# Shaping a nanobody against a Longimonas thioredoxin family protein

The target is a thioredoxin family protein from Longimonas, or possibly one domain of it. The binding site spans helices, strands and loops, with hydrophobic side chains beside several acidic ones.

Target sequence: MTYADYKAHWEAERTADLPDNADASDRRMMHYLNYNHERQASVHDAYMVSDELKDALDAADTPQTWMVLTEPWCGDSAFILPIIAEAAQTHSDIDLRILLRDDNLDLMDRFLTGGSRSIPKLAALDENGTVLFTWGPRPNVAQDRYDALNADGKDKMAIVKALLDWYDEGGWQHVERELIDTLHAATPSAS

Starting nanobody: QVQLVETGGGLVQPGGSLKLSCAASGSTSSIYRYGWYRQAPGKQRELVATMIAGGLTFSEDSVKGRFTISRDNAKNTVYLQMNSLKPEDTAVYYCNAPLSFRGRRQYWGQGTQVTVSS

The predicted pose of the binder on its target:
């Protein structure tokens, strides 16, 4: 789906009425949908695509589809997808398409991270469907933080909270740098 | 509500060709991807080929170069052209579409049998 269609899907999900018998999992999902929606709006408001990223995109010099596997409830995606979307919008040769992970597990399984269905996952594809590069689920600094907390035996909710706090404190700004570095590595004349 | 109907299955000899059709009807505007899947007897259902919006396609390696997915937007129909058929392609073939609409539904056709035998 287009980024606009993804945002419309998200709007429909977050504005839905919870049933009277909604459990804690249902309420947590609704919390993530609404909180993540506010964060993505804040990133769009604060983020401006740098001249360096625009130059890296121009140097790629090929029409490509940026396929992103994600979900609106994904906290990493709330900060990361706005940056990918703004970057893609600066370049007419980039076609951004969003796929919901849980409805597209067959495609997700072609783009695993360490054997896991980790999101957001960007796959950039040429006109023939050849993978030019992948990126995700998160910046290396955030992944190192995740791995350290996980090795320390922290439960998943505590890890998610720590990553979201790190993003809110400005950590999301690392995403553009890594996208630039990924584009440079994928561009033979610029590597 | 969306309904998917597969047609075009049958019995063919090895090396033969078939063209499968998947006609979509109902509220089809929220469909953003079509998939062809197959299930052989005693096996798990597997992706064969898929098309996302913009015409980008993926195929399973075992069918790459032999099977081609295409779409007619005016007819809301997706096709699977199957060439150079082999006995291992024998399966029930299913059309699938996920939706982006609220309630997140997956729609499946009834399936069409393809049998490759001498």
């Amino acid at each position: 789906m287009t980024y606009a269609d993804y945002k419309a899907h998200w709007e429909a999900e977050r504005t839905a009425d919870l049933p009277d018998n909604a459990d804690a999992s249902d309420r947590r999902m609704m919390h993530y949908l609404n909180y993540n929606h506010e964060r993505q709006a804040s990133v769009h408001d604060a983020y401006m695509v740098s001249d360096e990223l625009k130059d890296a995109l121009d140097a790629a010099d090929t029409p490509q589809t940026w396929m992103v596997l994600t979900e609106p409830w994904c906290g990493d995606s709330a900060f990361i997808l706005p940056i990918i979307a703004e970057a893609a919008q600066t370049h007419s040769d980039i076609d951004l398409r969003i796929l919901l992970r849980d409805d597209n597990l067959d495609l997700m399984d072609r783009f695993l991270t360490g054997g896991s269905r980790s999101i957001p996952k960007l796959a950039a594809l040429d006109e023939n469907g050849t993978v030019l590069f992948t990126w995700g689920p998160r910046p290396n600094v955030a992944q190192d933080r995740y791995d350290a907390l996980n090795a320390d035996g922290k439960d998943k909710m505590a890890i998610v909270k720590a990553l979201l706090d790190w993003y809110d404190e400005g950590g999301w700004q690392h995403v553009e740098r890594e996208l630039i570095d990924t584009l440079h590595a994928a561009t033979p004349s610029a590597s | 509500q969306v309904q998917l109907v597969e047609t075009g299955g049958g019995l063919v000899q090895p090396g033969g060709s078939l063209k499968l059709s998947c006609a979509a009807s109902g509220s089809t505007s929220s469909i953003y991807r079509y998939g062809w899947y197959r299930q052989a007897p005693g096996k798990q259902r597997e992706l064969v080929a898929t098309m996302i919006a913009g015409g980008l396609t993926f195929s399973e390696d075992s069918v790459k170069g032999r099977f081609t997915i295409s779409r007619d937007n005016a007819k809301n129909t997706v096709y699977l052209q199957m060439n150079s058929l082999k006995p291992e392609d024998t399966a029930v073939y299913y059309c699938n579409a996920p939706l982006s609409f609220r309630g997140r539904r997956q729609y499946w056709g009834q399936g069409t049998q393809v049998t490759v035998s001498s």

All structures and binding outcomes here are computed, and none is measured. Residues are numbered sequentially along each chain, without an antibody numbering scheme. Swaps are always in the nanobody, and each variant is compared with its parent, the best design so far.

## CDR1 and CDR2

Problem. In CDR2, I52 rests against target L99. What does I52K do?

Solution. The variant is a far poorer predicted binder, with no reliable pose. Lysine probably brings an unpaired charge into a hydrophobic contact.

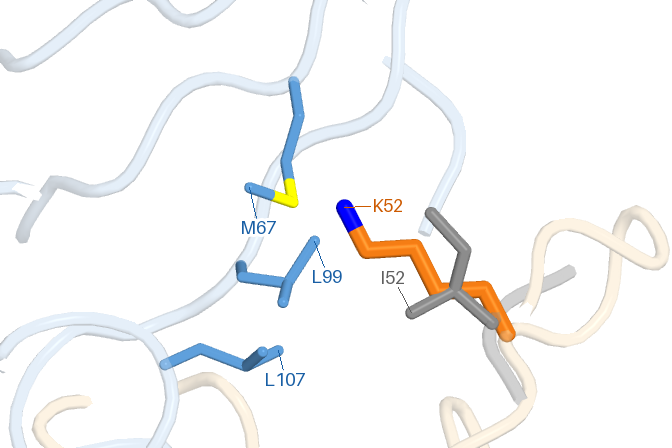
I52K overlaid on the parent's pose, with the old side chain gray, the new one orange, and target M67, L99 and L107 blue. Dashes in these pictures mark polar contacts in a single prediction; the description keeps to bonds found in a majority of the models.

Problem. Y32 in CDR1 packs against target M1 and L99 and hydrogen-bonds to target N104. A53 in CDR2 grazes target R97, and Q106 in CDR3 hydrogen-bonds to the backbone of target D103. How do Y32V, A53Y and Q106H fare together?

Solution. They make a far poorer predicted binder that cannot be placed with confidence. Lost hydrogen bonds may contribute, but no single swap can be blamed.

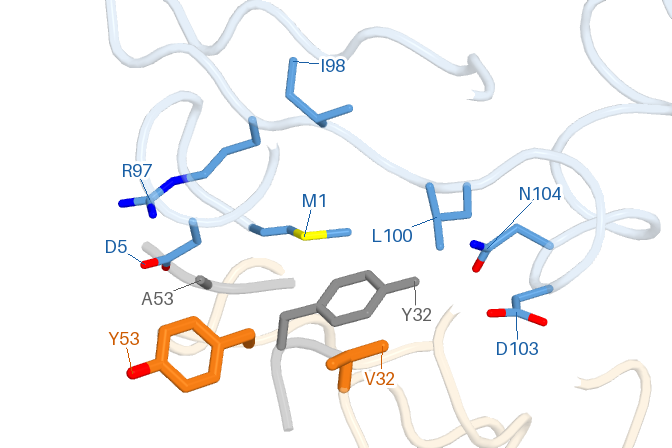
Y32V and A53Y near target M1, R97 and N104.

Problem. F58 in CDR2 lies against target M67, L107 and L125. What follows from F58D?

Solution. A far poorer predicted binder results, its pose uncertain. A small, charged aspartate is presumably ill suited to covering this greasy patch.

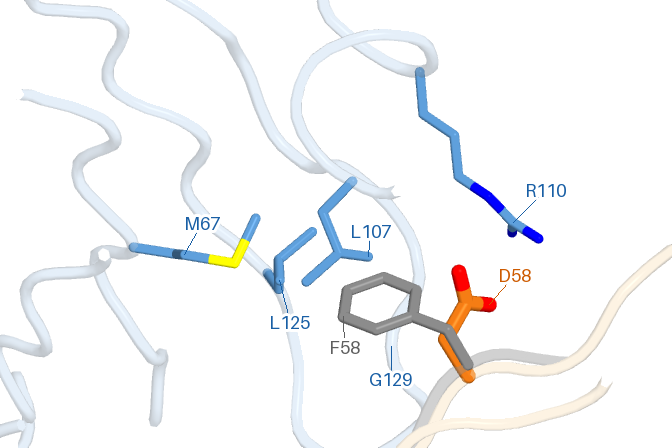
F58D overlaid on the parent's pose, near target M67, L107 and L125.

## The middle of CDR3

Problem. G103 has no lasting contact with the target. What is the effect of G103S?

Solution. This is a poorer predicted binder, without a dependable pose. Contacts do not explain it, though the loop may need glycine's backbone freedom.

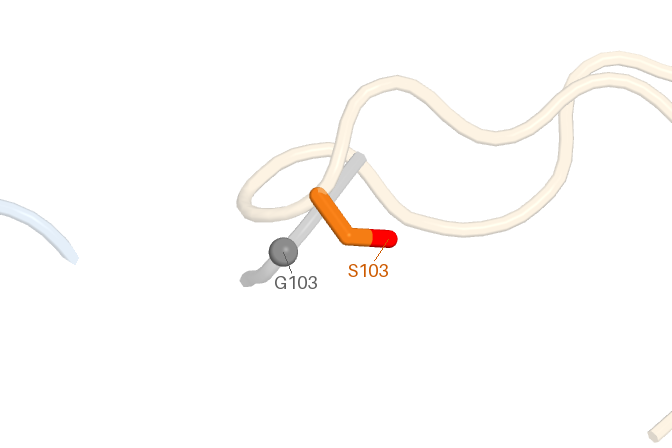
G103S, with no target residue close enough to draw.

Problem. R102 leans on target A16. How does R102L compare?

Solution. Leucine gives a poorer predicted binder with no clear placement. Arginine's reach and charge may better suit the surroundings, which include target E13 and D17.

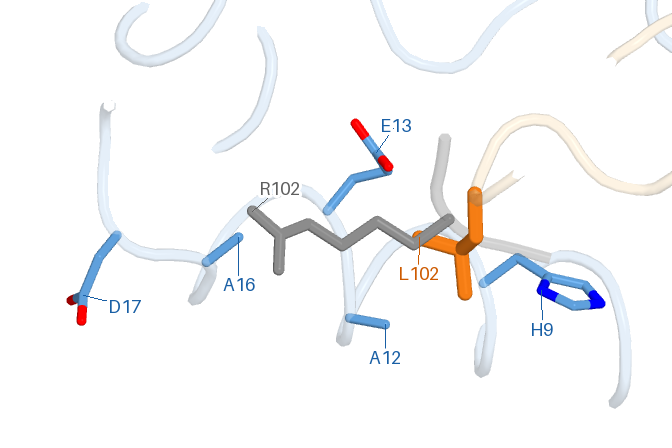
R102L near target E13, A16 and D17.

Problem. R104 packs against target H9, L100 and D103 and forms salt bridges with target E71 and D103. What does R104T do?

Solution. The variant is a far poorer predicted binder, and its pose is unresolved. Short, neutral threonine likely cannot replace either the packing or the charge pairing.

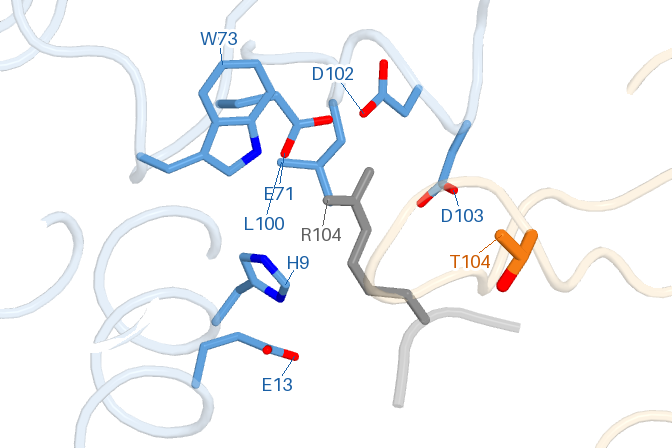
R104T overlaid on the parent's pose, near target H9, E71, L100 and D103.

## CDR2 and the target's strands

Problem. G54 grazes target R97, L56 contacts target T65 and L125, and F58 covers target M67, L107 and L125. What comes of combining G54V, L56F and F58L?

Solution. The combination is a better predicted binder and becomes the parent. F56 spreads over target P63, Q64, T65, L125, D126 and E127. V54 has no steady contact, and L58 only brushes its neighbours, including target L107 and L125. Nanobody A53 now packs against target R97, and framework Y37 replaces L47 in packing against target D106. The broad ring at 56 may explain the gain, but the swaps are not tested separately.

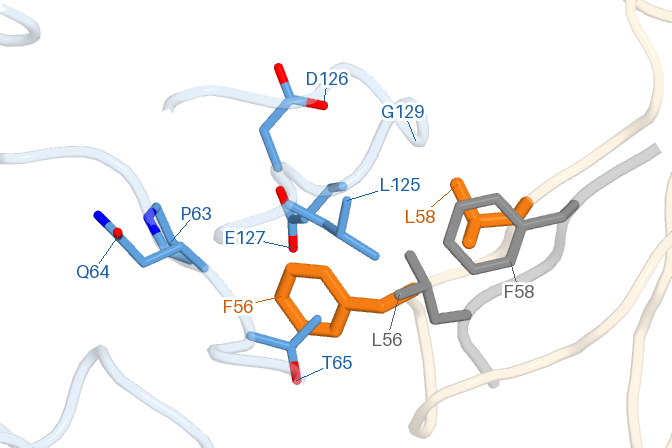
L56F and F58L near target P63, T65, L125 and E127.

Problem. G55 lightly touches target E127. How does G55D fare?

Solution. It yields a far poorer predicted binder with no trustworthy pose. Aspartate may be repelled by target D95 and E127, or may strain a turn that needs glycine.

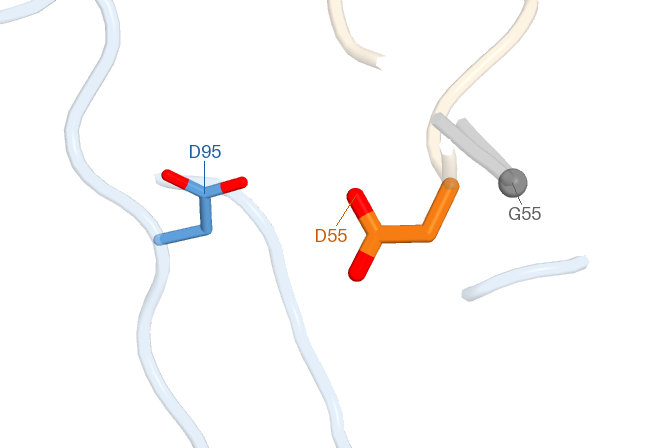
G55D overlaid on the parent's pose, near target D95.

Problem. L58 skims target L107, R110, F111, L125 and G129. What happens with L58Y?

Solution. Tyrosine makes this a far poorer predicted binder, of uncertain placement. The starting design accommodates phenylalanine here, so the polar hydroxyl may be the trouble, or a ring may no longer fit beside F56.

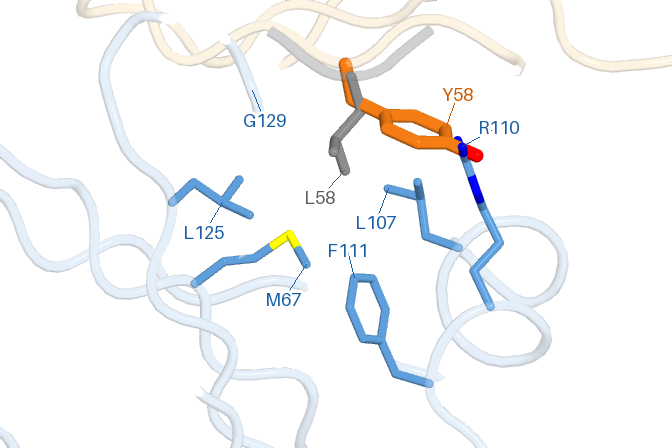
L58Y overlaid on the parent's pose, near target L107, R110, F111 and L125.

Problem. A53 meets target R97, F56 covers the patch around target T65 and L125, and the backbone of S59 hydrogen-bonds to target R110. What do A53Y, F56R and S59M do together?

Solution. The result is a far poorer predicted binder lacking a reliable pose. Losing the ring at 56 or crowding position 53 could be responsible, but their effects cannot be separated.

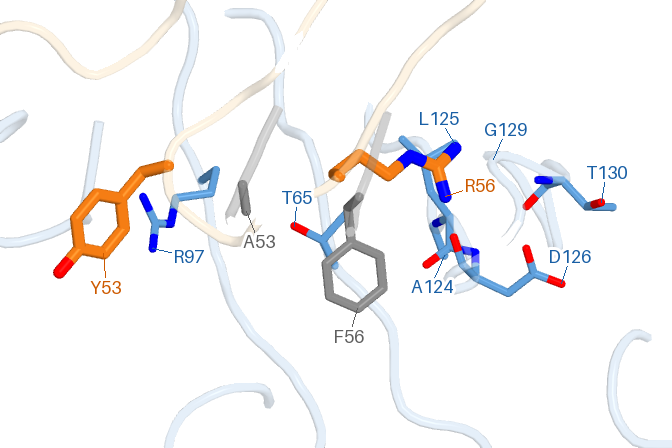
F56R and A53Y overlaid on the parent's pose, near target T65, R97 and L125.

## Contacts across the CDRs

Problem. Nanobody Q106 hydrogen-bonds to the backbone of target D103. What does Q106D change?

Solution. The variant is a far poorer predicted binder. The aspartate finds no steady partner and the pose shifts, with nanobody Y32, Y37 and A53 losing packing while F56 and L58 gain some. A likely cause is that aspartate cannot donate glutamine's hydrogen bond and adds negative charge near an acidic surface.

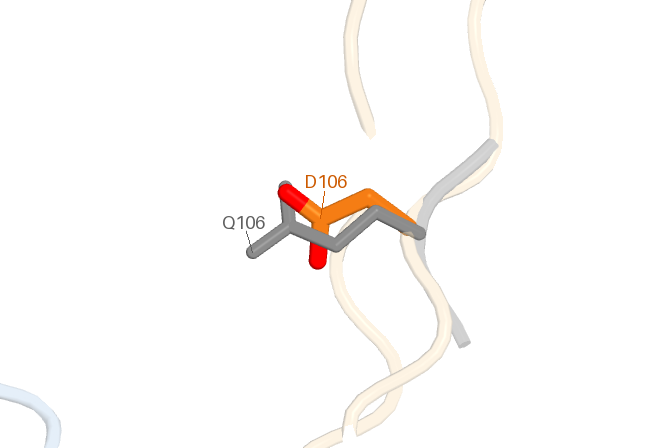
Q106D, with the parent overlaid on the variant's pose and no target residue close enough to draw.

Problem. R33 in CDR1 hydrogen-bonds to target N104 and lies on target L107. F56 covers the patch around target T65, and R102 now contacts target E13. How do R33E, F56I and R102Y fare?

Solution. Together they give a far poorer predicted binder with an unresolved pose. Removing two positive charges and adding a negative one probably suits this acidic site badly, though the smaller residue at 56 may also matter.

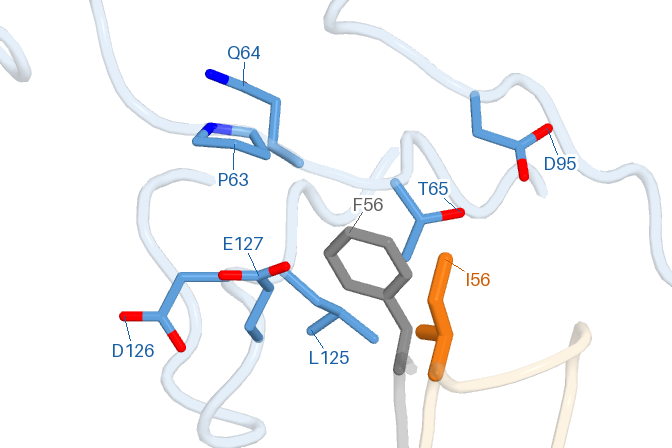
F56I overlaid on the parent's pose, near target P63, T65, L125 and E127.

Problem. Y32 contacts target M1, L99 and N104, and T57 in CDR2 grazes target G129. S100 in CDR3 touches target M1 and makes a backbone hydrogen bond to target H9. What follows from Y32E, T57V and S100F?

Solution. This variant is a far poorer predicted binder and cannot be placed reliably. Losing the tyrosine's packing is one plausible cause, although no swap is isolated.

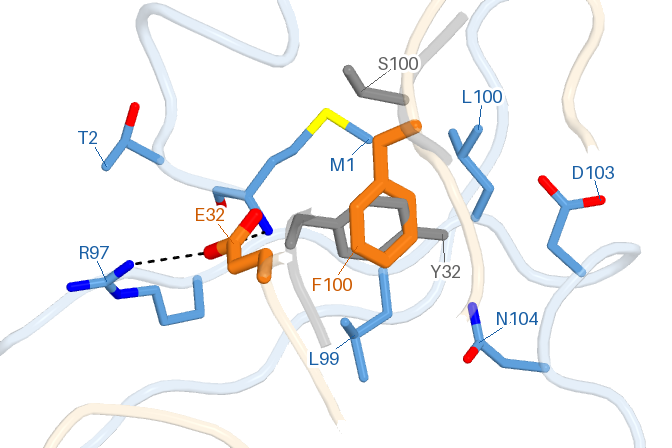
Y32E and S100F near target M1, L99 and N104.

## The base of CDR3

Problem. The nanobody's own L99 only brushes target D103. What does L99G do?

Solution. Glycine gives a better predicted binder, which becomes the parent. G99 still just grazes target D103, but nanobody F101 now packs against target H9. The benefit is probably indirect, with the loop freer to settle.

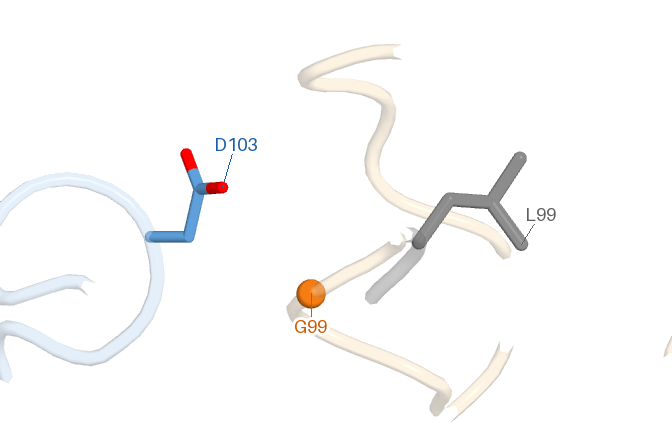
Nanobody L99G beside target D103.

Problem. P98 makes glancing contact with target D103 and N104. How does P98V compare?

Solution. It is a better predicted binder, and the swap is carried forward. V98 touches the same residues just as lightly, but other CDR3 contacts change. R102 hydrogen-bonds to the backbone of target A12, while R105 gains a salt bridge with target E13 and packing against target D103. F101 leaves target H9, and R104 releases target E71 and L100. Removing proline's constraint may allow a more favorable loop arrangement.

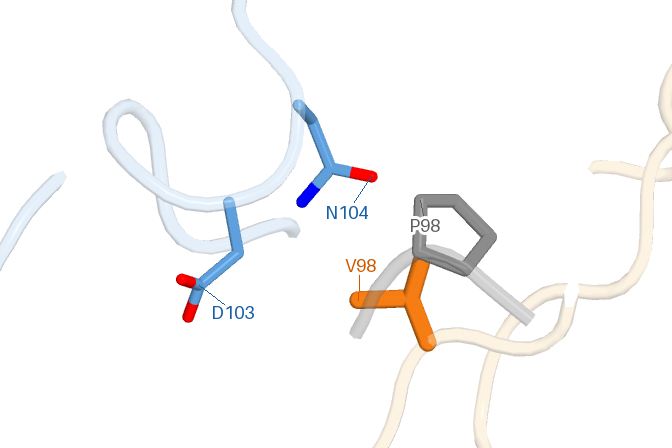
P98V beside target D103 and N104.

## CDR2 at the hydrophobic patch

Problem. In this parent, I52 sits against target M67. What is the effect of I52L?

Solution. The variant is a far poorer predicted binder. L52 reaches both target M67 and L99, and some contacts appear elsewhere, but nanobody A53 loses target R97 and F56 loses target P63 and Q64. The different branching may disturb how CDR2 is seated, though the contacts hardly explain so large a drop.

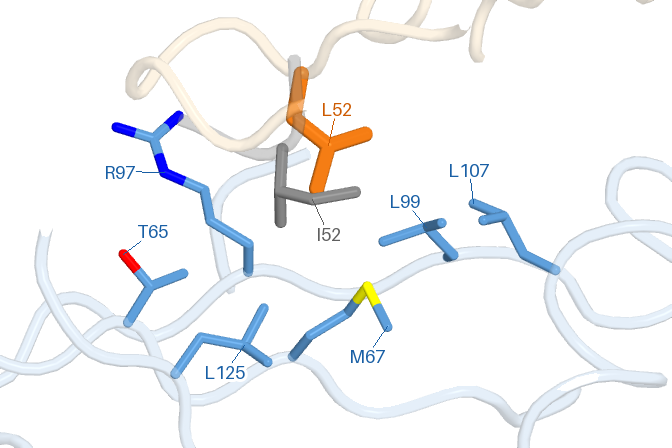
I52L near target M67, R97 and L99.

## CDR3 and the acidic patch

Problem. R105 forms salt bridges with target E13 and D103 and packs against the latter. What does R105K do?

Solution. The variant is a comparable predicted binder, so the parent stays. K105 merely brushes target D103, suggesting that these salt bridges add little overall.

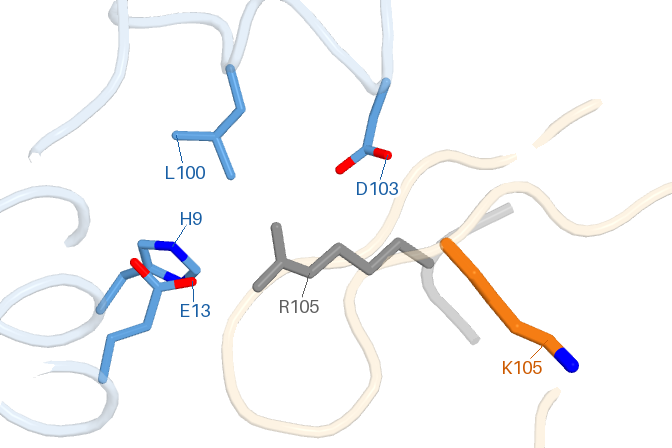
R105K near target E13 and D103.

Problem. Starting again from R105, paired with target E13 and D103, how does R105P fare?

Solution. Proline gives about as good a predicted binder, and the parent is kept. P105 has no steady contact and F56 loses its packing against target L125, but nanobody R104 picks up target H9, E71 and L100. That neighbouring arginine may compensate.

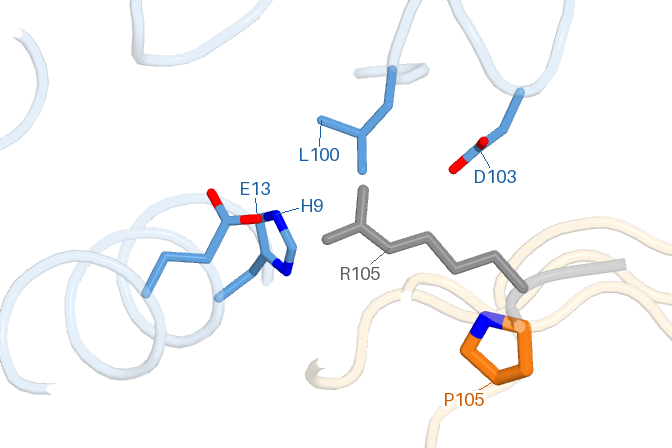
R105P near target H9, E13, L100 and D103.

## The whole interface

The best design carries G54V, L56F, F58L, P98V and L99G. It is a far better predicted binder than the starting nanobody, with a confidently modelled interface.

Final nanobody: QVQLVETGGGLVQPGGSLKLSCAASGSTSSIYRYGWYRQAPGKQRELVATMIAVGFTLSEDSVKGRFTISRDNAKNTVYLQMNSLKPEDTAVYYCNAVGSFRGRRQYWGQGTQVTVSS

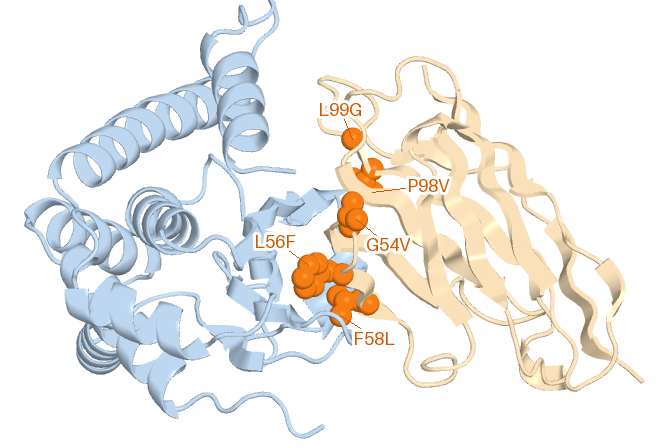
The final complex, with the target pale blue, the nanobody pale orange, and side chains that differ from the start as orange spheres.

The predictions favor a hydrophobic, closely fitted CDR2: isoleucine at 52 against target M67, phenylalanine at 56 over target T65 and L125, and leucine at 58 against target M67 and L125. The last two are supported as a set with V54. Nanobody Y32, R33, Y37 and Q106 supply polar contacts to target D103, N104 and D106, although of these four only Q106 is tested alone.

In CDR3, the predictions favor valine at 98 and glycine at 99, apparently for loop shape, and arginine at 102 and 104, as tested in the starting loop. Position 105 tolerates lysine or proline despite arginine's salt bridges there. The changes to avoid are lysine or even leucine at 52, aspartate at 55, 58 or 106, tyrosine at 58, and serine in place of G103.